# Loop Chemistry at a Helical Coiled-Coil Surface

The target is a coiled coil domain-containing protein from *Desulfosarcina*, and the binder is a nanobody. The site poses a mixed chemical problem. It lies on helices, where apolar side chains sit among acids, lysines and neutral polar groups, so a binder must cover greasy surface without stranding charge. Every structure and every verdict on binding here is computed; nothing has been measured.

Target sequence: MSKRDLFVENLKRKLDGWNAELDRLEAKADAIDAQSRERYRTTVQEVKEQVQQLENKYLVLKNSTADAWQDLKSGFELAWQDFEAGAKAALKKVTGNKY

Starting binder sequence: DVQLVESGGGLVQAGGSLRVSCAASGRTISDYNVGWFRQAPGKEREFVAAISRRRGRTYYADSVKGRFTISRDSAKNTVYLQMNSLKPEDTAVYYCAAYSSFMTSIIERELAYDYWGQGTQVTVSS

The two are predicted to dock like this:
């Protein structure tokens, strides 16, 4: 398994984990206090949209050539770092959970 | 790895119906997102319909909504595409494809799919 294949498989695992967690959070929306429920749903949806953008980048990486892969990997790593920091902070504010 | 074999293609009159099948072996089909794609001569392959892994949420291209129905029979390890009100524009080779992921946002994207069948021809005459 190539270095690219290992990196792509690791990303798939991370993205699958985020999708599972966001589905769980979305399913809990009705249990959120009525005054906070819309903010909660909006925040979860915004994080889902950010994950979708990363999933598009994941597809580019998955299907990249060896020549293009290193530059794409570097750009993805920066986008991932920004996403994770922002998403964890945003979800902590509306759920109280540590991420 | 999952192996996919399409069947049920053929010649049909406009306005008619046809059901194509995607039989899976090697793995349980309900563990995969399964999509149907089609390619007409001289055109790019395009998304038709998909059914999500496990829960079976369905997705359709706008051009087939209301006419086509995707379904899954877990006992037969098979996904079906029921095509009603067929038009000459539906003429194409129909491919089934699969990938195993929670990422359903990419279910309409050809590049998401790891496993592909060999295709079955559907021809709709005037």
């Amino acid at each position: 398994m190539s270095k690219r294949d290992l990196f792509v498989e690791n990303l798939k695992r991370k993205l699958d984990g985020w999708n599972a967690e966001l589905d769980r959070l979305e399913a809990k929306a009705d249990a959120i206090d009525a005054q906070s429920r819309e903010r909660y749903r909006t925040t979860v949806q915004e994080v889902k949209e950010q994950v979708q953008q990363l999933e598009n980048k994941y597809l580019v990486l998955k299907n990249s050539t060896a020549d293009a892969w290193q530059d794409l990997k570097s750009g993805f790593e920066l986008a991932w770092q920004d996403f994770e920091a922002g998403a964890k902070a945003a979800l902590k504010k509306v759920t109280g959970n540590k991420y | 790895d999952v192996q996919l074999v399409e069947s049920g293609g053929g010649l049909v009159q406009a306005g008619g119906s046809l059901r194509v099948s995607c039989a899976a072996s090697g793995r349980t089909i309900s563990d995969y997102n399964v999509g149907w794609f089609r390619q007409a001569p001289g055109k790019e392959r395009e998304f038709v319909a998909a059914i999500s892994r496990r829960r079976g949420r369905t997705y359709y291209a706008d051009s087939v909504k209301g006419r086509f129905t995707i379904s899954r029979d877990s006992a037969k390890n098979t996904v079906y595409l029921q095509m009603n009100s067929l038009k000459p524009e539906d003429t194409a080779v129909y491919y089934c494809a699969a990938y195993s992921s929670f990422m359903t946002s990419i279910i309409e994207r050809e590049l998401a799919y790891d496993y592909w069948g060999q295709g079955t021809q559907v021809t709709v005459s005037s």

Residues are numbered sequentially along each chain. The binder's third loop (CDR3) makes the modelled contacts. Its M103 and I106 cover target residues L15, Y58 and L59, while S101, S105, R109 and D114 address the target's polar groups D16, E55, N56 and K62.

## A to Y at position 112

Here A to Y at position 112 of the binder is examined. Binding to the target is predicted to be greatly diminished by it, and the parent sequence stands. A112 lies late in CDR3 and only grazes the target's L59 and K62. With Y112 the model finds no placement it trusts. Tyrosine's much greater bulk probably does not fit where alanine did.

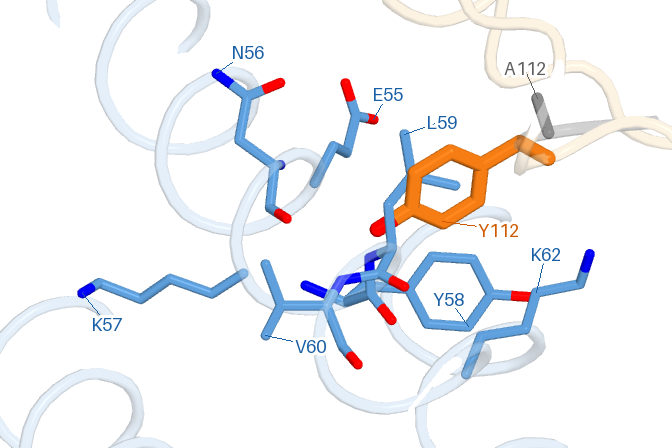
A to Y at position 112, laid onto the earlier pose: old side chain gray, new one orange, target residues E55 to V60 and K62 blue. Throughout, dashed lines are the polar contacts of just the one model drawn; the text follows the consensus of the predictions, so the two can differ.

## S to G at position 105

S to G at position 105 is predicted to be strongly unfavorable for binding, so the parent sequence is kept. S105, mid-loop, rests against the target's Q52 and hydrogen-bonds to its E55. Glycine has no side chain with which to replace these contacts, a likely reason that no reliable pose emerges.

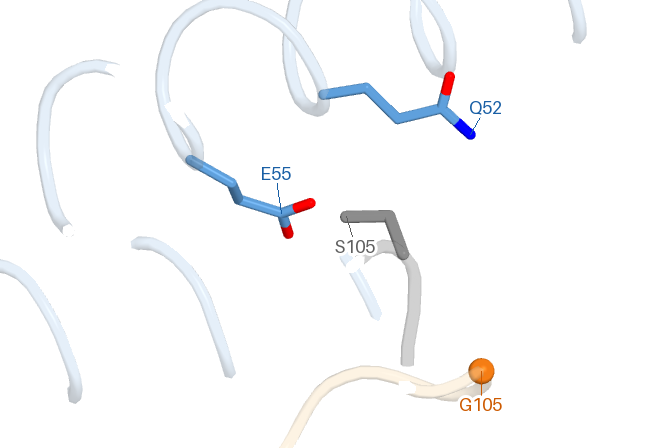
S to G at position 105, laid onto the earlier pose, with target residues Q52 and E55.

## A to V at position 112

A to V at position 112, applied to this binder, is predicted to yield a much looser binder of the target; the parent sequence is unchanged. V112 does gain packing against the target's L59, but the pose shifts and the binder's I106 loses its own packing there. As with tyrosine, the added size seems to be the difficulty.

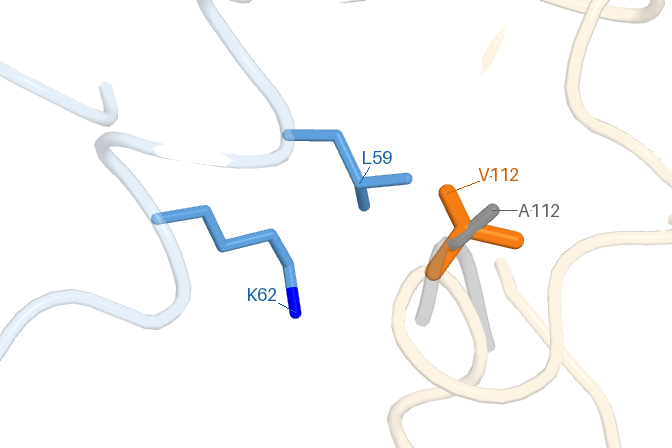
A to V at position 112, with target residues L59 and K62.

## S to G at position 101

Here S to G at position 101 is examined. Binding to the target is predicted to be enhanced by it, and the edit is carried forward. S101, near the start of the contacting stretch, hydrogen-bonds to the target's D16. G101 gives that up and only brushes K12 and D16, while the neighboring binder residue S100 gains a side-chain hydrogen bond to K12. Glycine's flexibility may help the loop settle, though the contacts do not prove it.

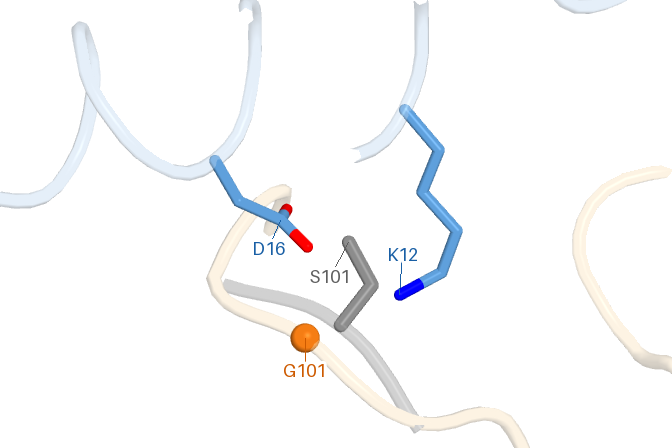
S to G at position 101, with target residues K12 and D16.

## I to L at position 106

I to L at position 106 is predicted to be favorable for binding, and it joins the parent sequence. I106 packs against the target's E55 and L59; L106 keeps both and adds Y58. The two side chains are equally apolar and differ only in branching, so the gain plausibly comes from leucine's shape, which reaches more of this greasy patch.

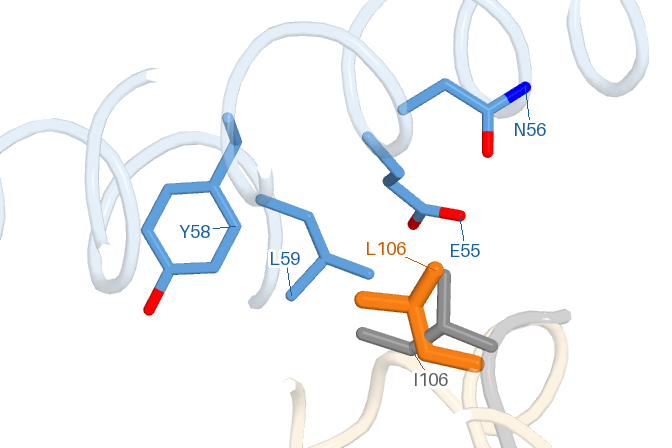
I to L at position 106, with target residues E55, N56, Y58 and L59.

## M to F at position 103

M to F at position 103, applied to this binder, is predicted to yield a much looser binder of the target, so the parent sequence stays. M103 touches four target residues, K12, L15, E55 and Y58. F103 is also apolar, yet the model cannot place the complex with confidence. A rigid aromatic ring may not follow this surface as a flexible methionine does.

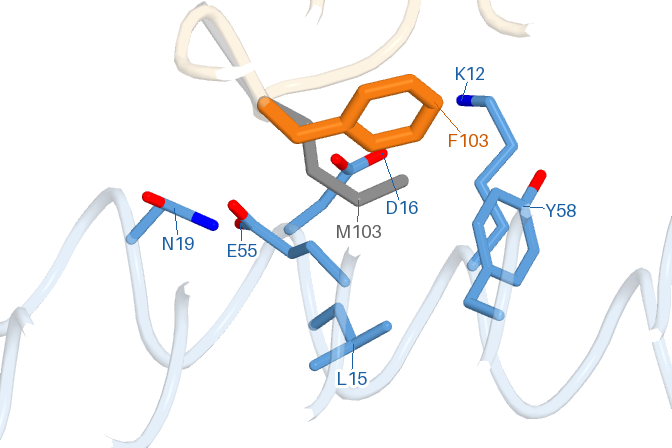
M to F at position 103, laid onto the earlier pose, with target residues K12, L15, D16, N19, E55 and Y58.

## L to H at position 106

Here L to H at position 106 is examined. Binding to the target is predicted to be greatly diminished by it, and leucine is retained. The H106 side chain hydrogen-bonds to the backbone of the target's Q52 and packs on E55, N56 and L59, but contact with Y58 disappears. The binder's R109 also stops packing on L59. One new polar contact apparently does not repay the loss of an apolar side chain here.

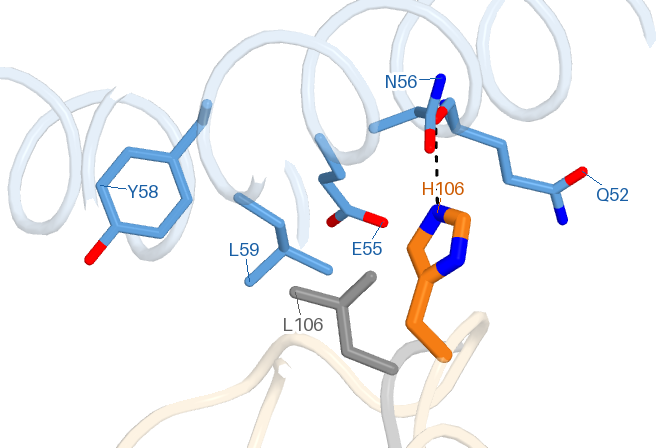
L to H at position 106, with target residues Q52, E55, N56, Y58 and L59.

## F to L at position 102

F to L at position 102 is predicted to be favorable for binding, and the parent sequence takes it up. F102 packs on the target's D16 and A20, and its backbone hydrogen-bonds to D16. L102 does all of this too, while the binder's S100 loses a backbone hydrogen bond to K12. The listed contacts therefore do not explain the gain; a smaller, non-aromatic side chain may simply suit this spot better.

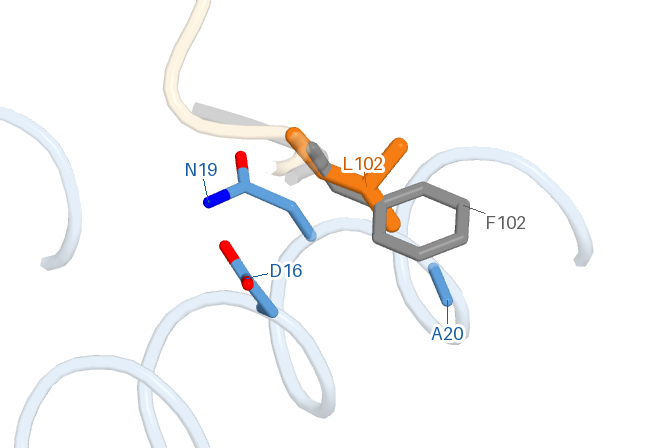
F to L at position 102, with target residues D16, N19 and A20.

## L to Y at position 111

L to Y at position 111, applied to this binder, is predicted to yield a much looser binder of the target, and the parent sequence remains. In that parent, L111 packs on the target's L59 and N63, and its backbone hydrogen-bonds to N63. Y111 leaves the model without a dependable pose, perhaps because the large ring cannot be accommodated.

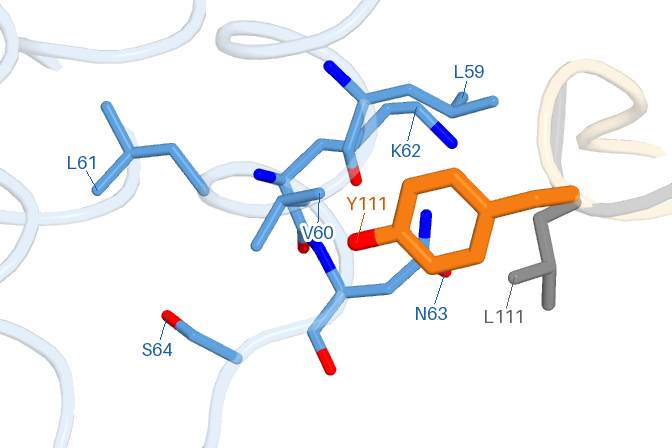
L to Y at position 111, laid onto the earlier pose, with target residues L59 to S64.

## S to K at position 105

Here S to K at position 105 is examined. Binding to the target is predicted to be greatly diminished by it, so serine stays. S105 still contacts the target's Q52 and hydrogen-bonds to E55. A lysine could in principle pair with that acid, yet no convincing pose appears. Its long side chain may be too large for a place that serine fills.

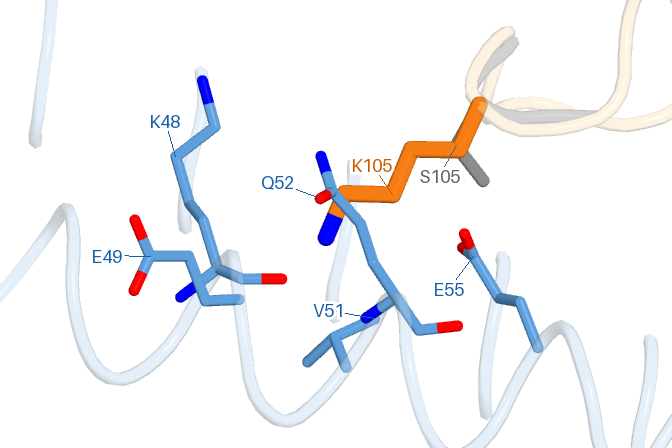
S to K at position 105, laid onto the earlier pose, with target residues K48, E49, V51, Q52 and E55.

## L to M at position 111

L to M at position 111 is predicted to be neutral for binding, and the parent sequence is left as it was. M111 repeats what L111 does: it packs on the target's L59 and N63, and its backbone hydrogen-bonds to N63. Two apolar side chains of similar size appear interchangeable here.

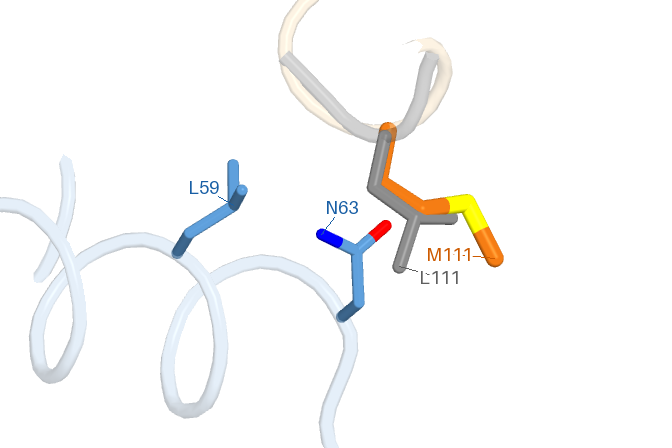
L to M at position 111, with target residues L59 and N63.

## M to N at position 103

M to N at position 103, applied to this binder, is predicted to yield a much looser binder of the target; the parent sequence keeps methionine. M103 packs on the target's K12, L15, E55 and Y58. Asparagine is shorter and polar, so it probably cannot supply the same apolar cover, and the predicted complex loses its definition.

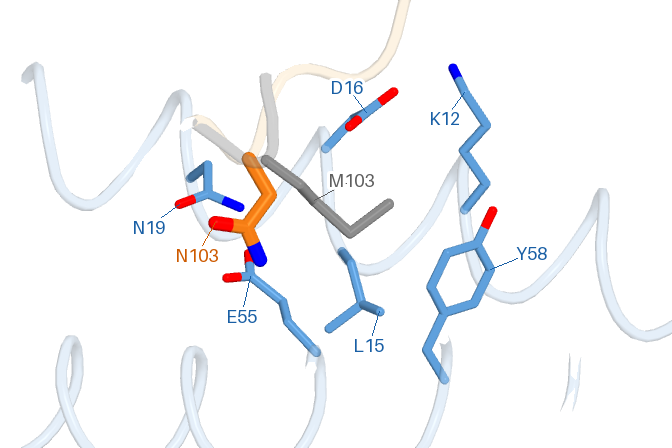
M to N at position 103, laid onto the earlier pose, with target residues K12, L15, D16, N19, E55 and Y58.

## L to T at position 111

Here L to T at position 111 is examined. Binding to the target is predicted to be essentially unaffected by it, and the parent sequence is not changed. T111 still packs on the target's L59 and N63, and its backbone hydrogen-bonds to K62 as well as N63. Because the backbone makes these bonds, they can survive a change of side chain.

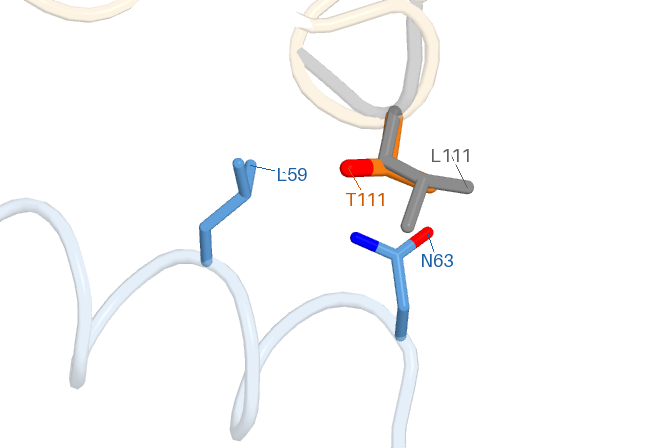
L to T at position 111, with target residues L59 and N63.

## G to A at position 101

G to A at position 101 is predicted to be strongly unfavorable for binding, so glycine is kept. G101 scarcely meets the target's K12 and D16, whereas A101 packs on K12. The extra contact brings no benefit. Alanine may cost the loop flexibility without offering the hydrogen bond to D16 that serine once made.

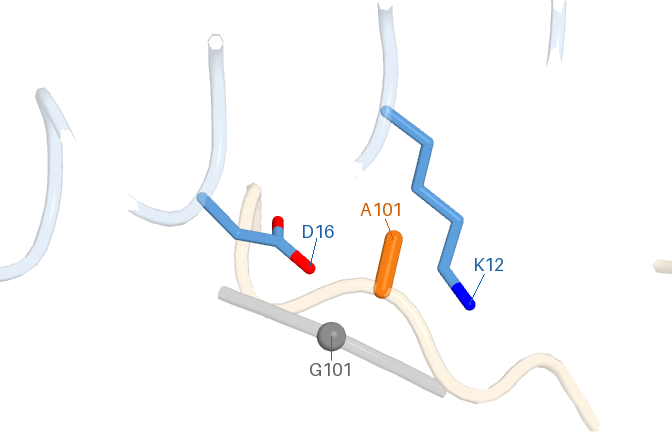
G to A at position 101, with target residues K12 and D16.

## M to H at position 103

M to H at position 103, applied to this binder, is predicted to yield a much looser binder of the target, and the parent sequence holds. Histidine replaces a flexible apolar chain with a polar ring beside the target's L15 and Y58. That is a likely mismatch, and the model offers no pose worth trusting.

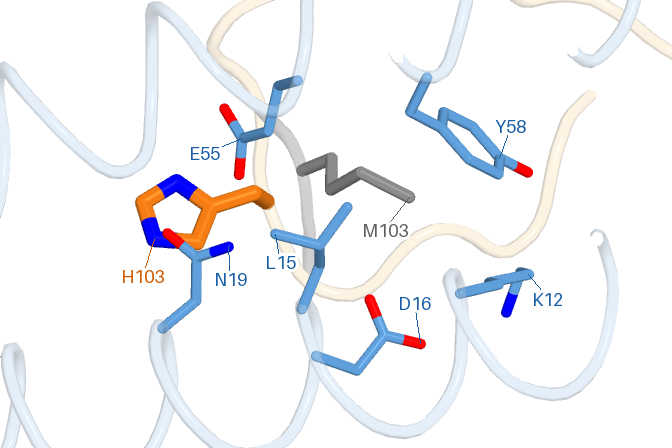
M to H at position 103, laid onto the earlier pose, with target residues K12, L15, D16, N19, E55 and Y58.

## M to E at position 103

Here M to E at position 103 is examined. Binding to the target is predicted to be greatly diminished by it, leaving the parent sequence in place. Glutamate could attract the target's K12, but it also puts a negative charge near E55 and gives up apolar character against L15 and Y58. The placement again becomes unreliable.

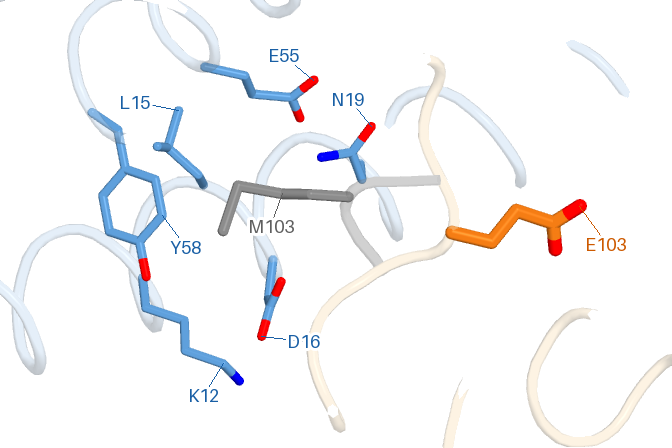
M to E at position 103, laid onto the earlier pose, with target residues K12, L15, D16, N19, E55 and Y58.

## R to P at position 109

R to P at position 109 is predicted to be strongly unfavorable for binding, and the parent sequence retains arginine. R109 hydrogen-bonds to the target's N56 and packs on L59. Proline has no polar side-chain group to replace that hydrogen bond, which may be why confidence in the pose collapses.

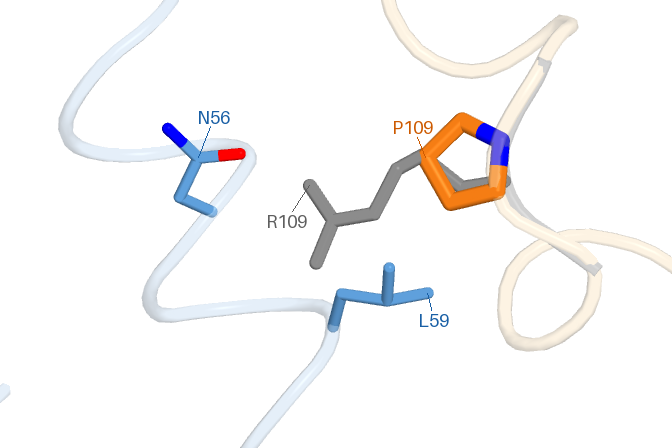
R to P at position 109, laid onto the earlier pose, with target residues N56 and L59.

## The resulting binder

The overall best candidate carries three edits to the starting sequence: S to G at 101, F to L at 102 and I to L at 106. Together they are predicted to improve binding by a large margin, with a confidently modelled interface.

Final binder sequence: DVQLVESGGGLVQAGGSLRVSCAASGRTISDYNVGWFRQAPGKEREFVAAISRRRGRTYYADSVKGRFTISRDSAKNTVYLQMNSLKPEDTAVYYCAAYSGLMTSLIERELAYDYWGQGTQVTVSS

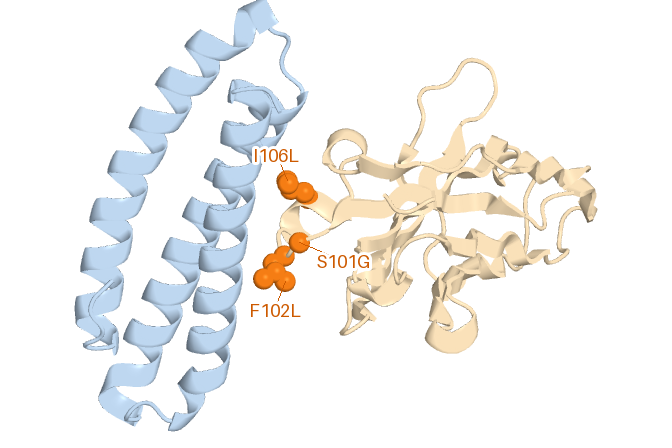
The whole final complex, target pale blue and binder pale orange, with the side chains that differ from the start as orange spheres.

## What this target wants from a binder

The predictions favor an apolar center with selective polar contacts around it. At binder position 103, facing the target's K12, L15, E55 and Y58, methionine is the only side chain tried that keeps a confident pose; aromatic, polar and acidic replacements all fail in the model. Position 106 calls for an aliphatic side chain against E55 and L59, with leucine preferred to isoleucine and histidine best avoided. Position 102, beside D16 and A20, favors leucine over phenylalanine, for reasons the contacts leave open.

Among the polar positions, serine at 105 suits Q52 and E55, and both losing its side chain and lengthening it are predicted to be costly. Arginine at 109 serves N56 and L59, though only proline was tried against it. D114 forms a modelled salt bridge with K62 that no edit tested.

Elsewhere, restraint is favored. Position 101 prefers glycine, with serine tolerated and alanine poor. Position 112 should stay as small as alanine. Position 111 accepts leucine, methionine or threonine, but not tyrosine. A new contact is not in itself a gain: valine at 112, histidine at 106 and alanine at 101 each add one, and each is predicted to bind far less well.